Refining a minibinder against a Brevibacillus protein

Our target was a DUF2577 domain-containing protein from Brevibacillus laterosporus.

Target sequence: MSLLRAIKQVSQGVNDSQSPVAVLFGTVEKIDPLEVNIEQKLLLTEEFLIFPEAVQKYEFEEGNKLLLLRMQGGNSFVILDRV

Starting binder: SAARNALGLSPEEERQIARVARRHVRRILGPDPGVPPADIEEFMRLPPEEIAANADDLFTALLKRYLAQ

Computed backbone of the complex, before any changes:
């Protein structure tokens, strides 16, 4: 079984019943406090952003492009990485 | 056409998503003794469009593994 197939099987047990999760791009509009504009349409402030340990050491700058995961419910966005 | 048509991803966006996915797969699963190195190499060889088409599921699963640690 390929790794991709195995990963998808784990995710599909959850996502099949709850479909609002989506990968999105965003741009850092401001720092201190951090504000991120999703696809030029939605401005997120820090209370909507989740910072995994892998990205907590980043010094974000205005204009940085980010990849995000919109979590189920649509109120939380995980910063996956800078692109 | 392998792009997610409803989302309108460009080939560059597919490559960016694939790059992030490959980095996190290597970081999270590379040190895992339960994951054979050959499986990781197979994943790294996937076309970017195939990785991007599965990105929602991939990152959901990776975050569940990462956060559960």

Every structure and every effect on binding described here came from computation, not from measurement.

We began with I17L and D57V, and this variant's predicted binding was judged worse than the starting design's. In the binder's first helix, I17 had rested against target V23, F25 and L67, but leucine missed F25. In the third helix, valine still touched target S11 but could not keep aspartate's hydrogen bond to it. Either loss may have mattered.

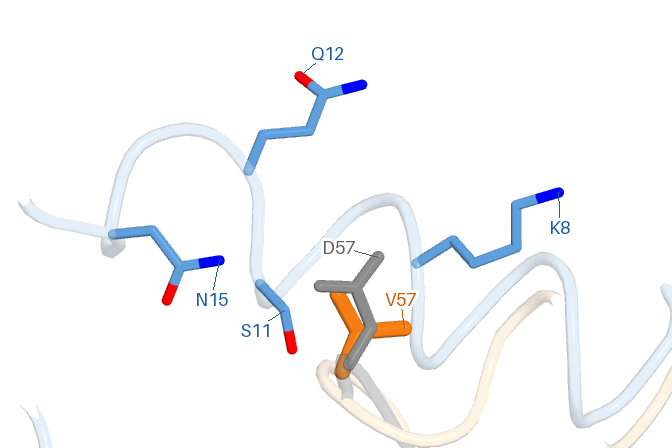
D57V beside target K8, S11, Q12 and N15, with the old side chain gray, the new one orange and target residues blue. The close-ups each come from a single predicted structure, whose polar contacts are dashed; a bond that most other predictions lack is treated as absent in the text.

Introducing L29I and F59D sharply lowered the predicted affinity, leaving no reliable bound structure. Binder L29 had touched target L3, while F59, in the third helix, lay against target V23, L67, L69 and L80. Burying a charge among those hydrophobic residues was the likelier problem, though neither replacement was tried alone.

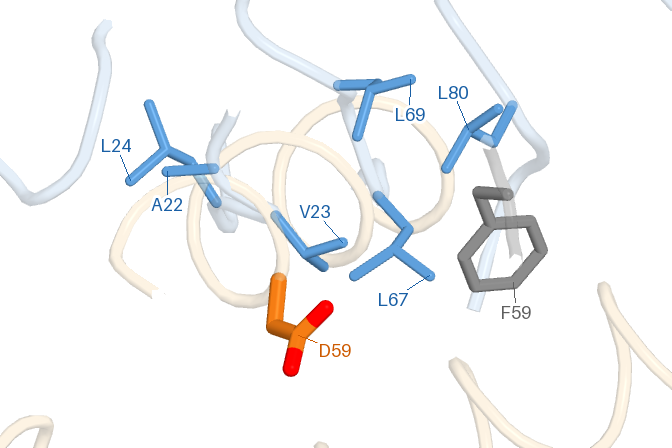
F59D overlaid on the earlier pose, with target V23, L67, L69 and L80.

With L9F, the predicted affinity climbed, and this variant became the current lead. Leucine in this binder loop had only grazed target F25. Phenylalanine settled against both F25 and V23, so the larger ring probably covered hydrophobic surface that leucine had left open.

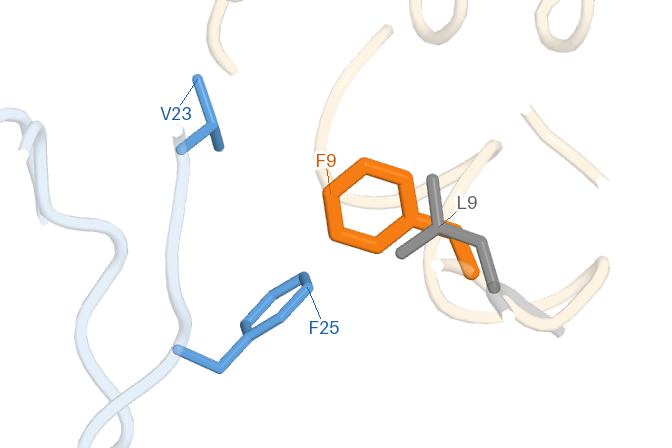
L9F beside target V23 and F25.

Next came I17R, whose modelled binding was judged far worse than the current lead's. No dependable placement emerged. The replacement put a long, charged side chain where isoleucine had met target V23, F25 and L67, a patch that presumably offered nothing to compensate the charge.

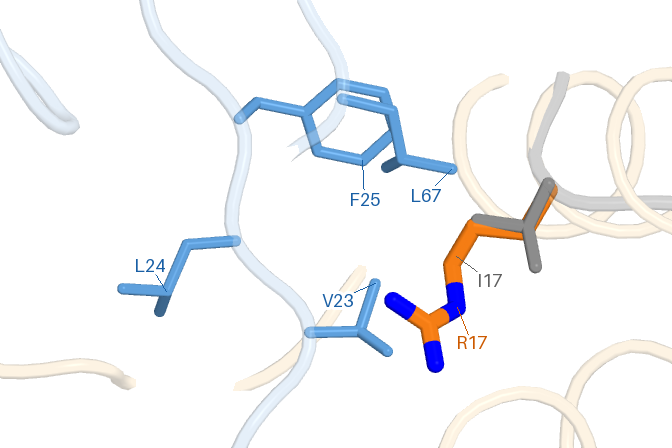
I17R overlaid on the earlier pose, with target V23, L24, F25 and L67.

Introducing Q16L, R23F and L46Y greatly reduced the expected affinity and left the binding mode uncertain. Binder Q16 had touched target F25 and V83 and hydrogen-bonded to K65. Binder R23 had formed a salt bridge with target D81, and L46, in a loop, had met target L4. Both polar links became chemically impossible, but we could not apportion the blame.

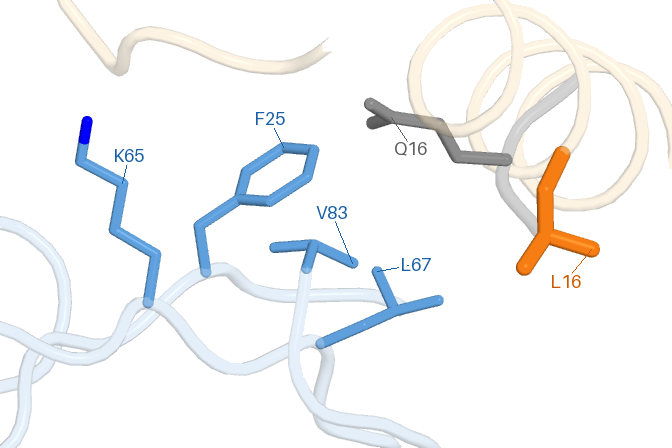
Q16L among target F25, K65, L67 and V83.

Where F9P, Q16I and L46M were made together, predicted affinity was roughly preserved, and the current lead stayed. Proline gave up the binder's ring contacts with target V23 and F25. Isoleucine kept target F25 and V83 without the hydrogen bond to K65, and methionine kept target L4. The contacts did not explain why these losses cost so little.

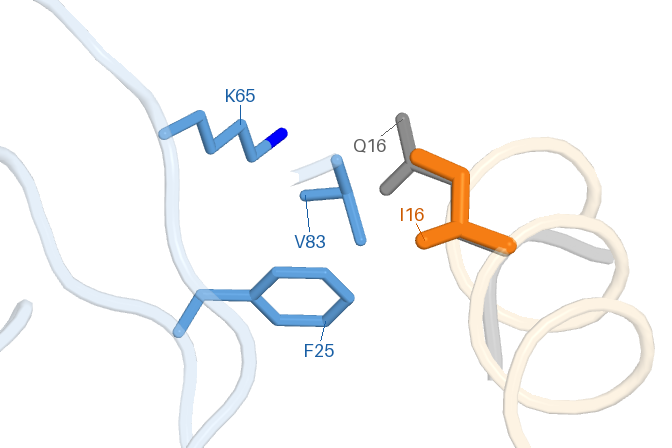
Q16I beside target F25, K65 and V83.

The A55G, F59L and A61I variant was judged far worse in predicted binding, with no convincing complex. In the binder's third helix, A55 had touched target V23, F59 had covered L67, L69 and L80, and A61 had faced I7 and V10. Glycine might have loosened the helix, leucine left a gap, or isoleucine crowded the target.

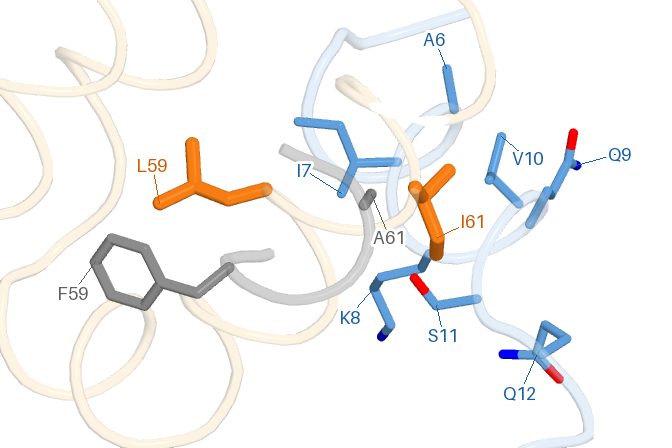
A61I and F59L overlaid on the earlier pose, with target residues A6 through Q12.

Introducing A55S left the expected affinity about level, so it was not adopted. Serine touched target V23 as alanine had, and binder T60 picked up target V14. A small hydroxyl group seemed tolerable here.

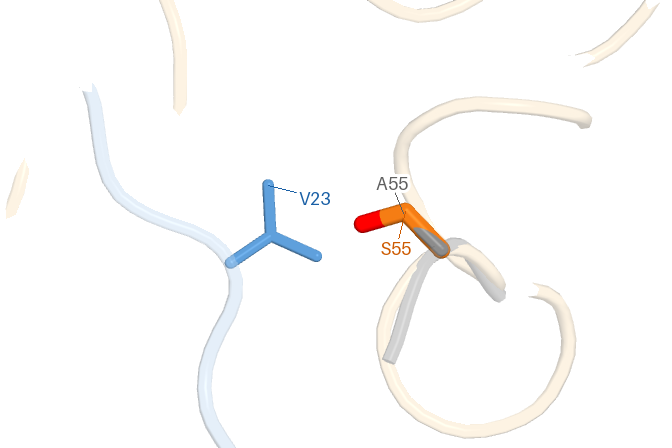
A55S beside target V23.

With E50L, predicted affinity held steady, and the current lead again stayed. Leucine, in the third helix, kept glutamate's contact with target L4 and added M1. Binder D57 also gained a hydrogen bond to target N15, and T60 reached target V14. More contacts, then, did not automatically improve the prediction.

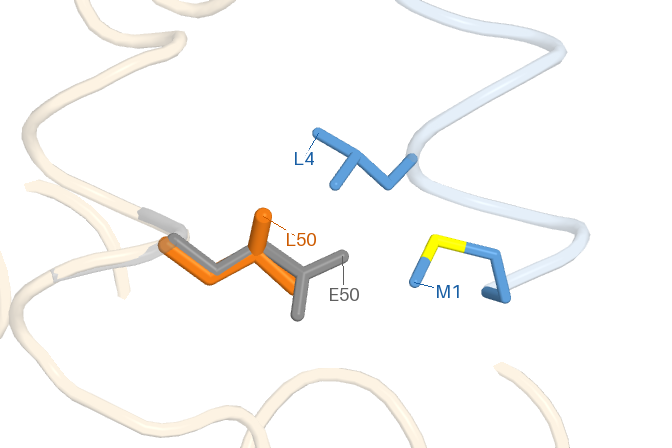
E50L beside target M1 and L4.

The following step combined T60A, A61G and K64R in the third helix. Its predicted binding was judged better, and all three were carried forward. Lysine had made no lasting contact, whereas arginine lay against target V10 and hydrogen-bonded to its backbone. Binder position 60 still only brushed the target, and glycine loosened alanine's contact with target I7 and V10, while binder L62 gained I7. The arginine was a plausible contributor, though the smaller residues may also have helped the helix settle.

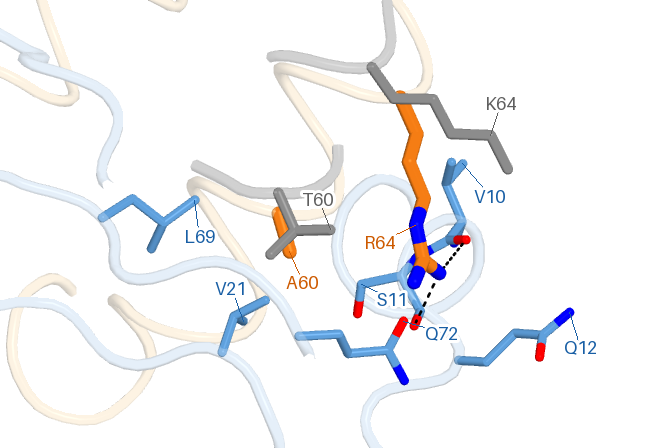
K64R and T60A with target V10, S11, Q12, V21, L69 and Q72.

Introducing R19E and L63V cut the predicted affinity steeply, and the binder could not be placed with confidence. Its R19 had only skimmed target R82 and V83, while L63 had rested on target L69 and V78. Valine may have been too short, and glutamate may have been repelled by target D81 nearby.

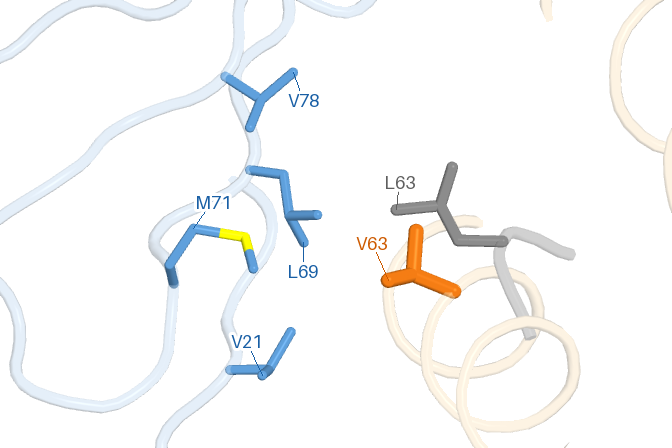
L63V among target V21, L69, M71 and V78.

Where H24W and D56A were made, modelled affinity rose, giving us a new current lead. Tryptophan, in the first helix, retained histidine's hydrogen bond to the backbone of target L80 and added packing against P52 and L80. Alanine stayed against target V21 and A22 but lost aspartate's hydrogen bond to the V23 backbone. The broader ring could have helped, as could removing a charge from a hydrophobic neighborhood.

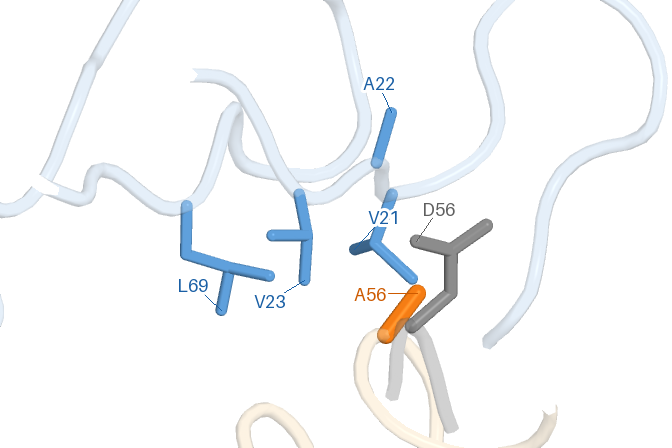
D56A beside target V21, A22, V23 and L69.

W24L then came out worse than the current lead in predicted binding. Leucine lost target P52 and the backbone hydrogen bond, and scarcely reached L80. This single replacement suggested that hydrophobicity alone was insufficient: the position benefited from a large ring that could also donate a hydrogen bond.

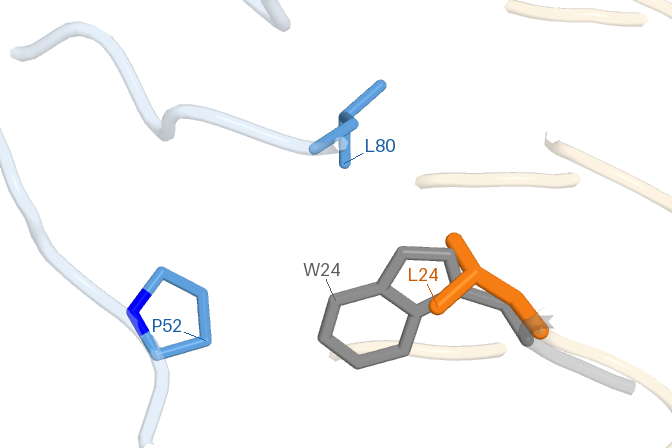
W24L beside target P52 and L80.

Introducing Q16R and L62R lowered the expected affinity greatly and shifted the binder. R16 only grazed target F25 and V83, where glutamine had packed, and R62 lost leucine's hold on target I7. Binder D57 and L58 also lost contacts with the target's helix near its N-terminus. Both new charges plausibly fitted poorly on hydrophobic surfaces.

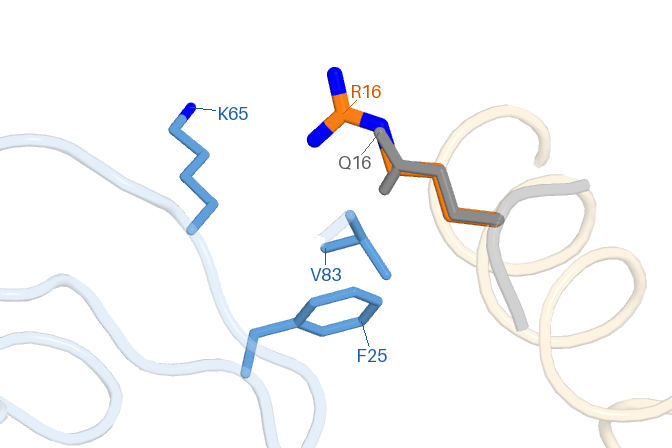
Q16R beside target F25, K65 and V83.

With E13W and R23M, predicted affinity fell a long way. Tryptophan, in the first helix, touched target F25 just as glutamate had. Methionine met target D81 without a salt bridge, and although binder R19 took over that pairing, it evidently was not enough. Binder Q16, I17 and R64 each lost a contact too, so the cause remained open.

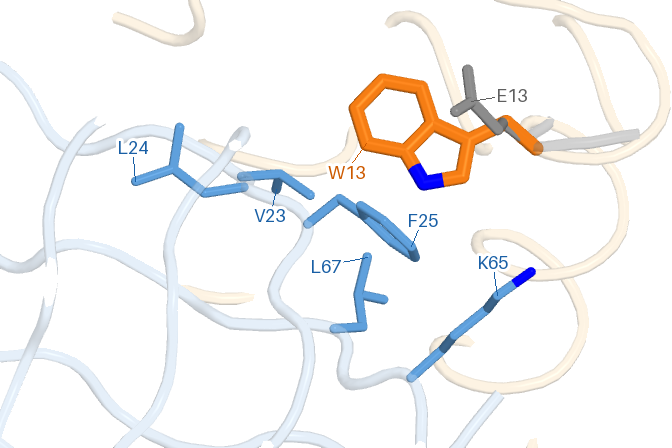
E13W with target V23, L24, F25, K65 and L67.

The E13Y, R23Y and N54D variant's predicted binding was judged far worse. Y13 kept target F25 and hydrogen-bonded to K65. In the third helix, D54 traded a hydrogen bond with target K8 for a salt bridge but lost L4. Y23 left target D81 for A54, with binder R19 again stepping in. Binder W24 lost its packing on target L80, and R64 its backbone hydrogen bond. The new polar links apparently did not offset these losses.

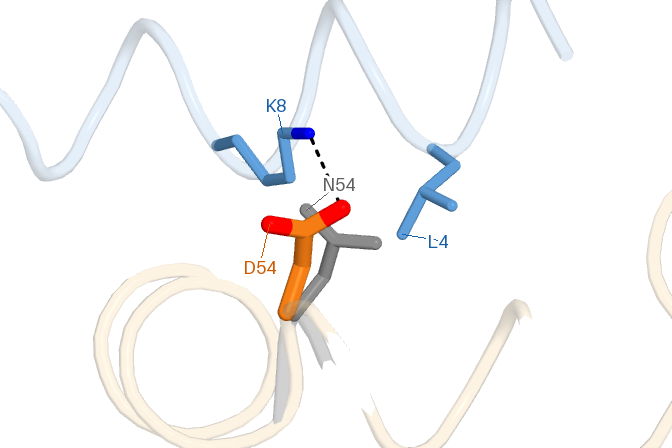
N54D beside target L4 and K8.

The best design overall carried L9F, H24W, D56A, T60A, A61G and K64R. It was predicted to bind far better than the starting design, with a confidently modelled interface.

Final binder: SAARNALGFSPEEERQIARVARRWVRRILGPDPGVPPADIEEFMRLPPEEIAANAADLFAGLLRRYLAQ

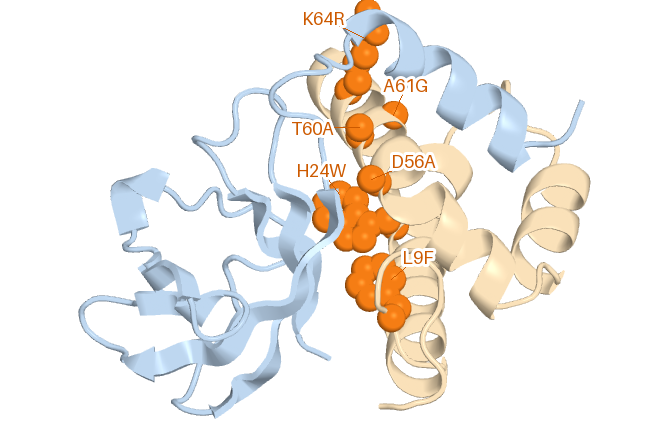
The final complex, with the target pale blue, the binder pale orange and the changed side chains as orange spheres.

So what did this target want? The predictions favored hydrophobic cover for its strands: binder F9 and I17 over target V23 and F25, F59 over V23, L67, L69 and L80, and L63 over V78. The ring at binder position 9 helped, though it was dispensable in one combination. Against target L3, L4 and I7, the favored design placed its own hydrophobic L29, F43, L46, L58 and L62, with small residues at 56, 60 and 61 along the third helix.

The predictions also favored a few well-placed polar links: binder W24 to the backbone of target L80, R64 to the backbone of target V10, and R23 to target D81. Every variant lacking R23 fared far worse, although each carried other replacements. The clearest things to avoid were a charge at binder position 17 and leucine in place of W24. Combined replacements also cautioned against charges at 16, 59 and 62, and against shrinking F59 or L63.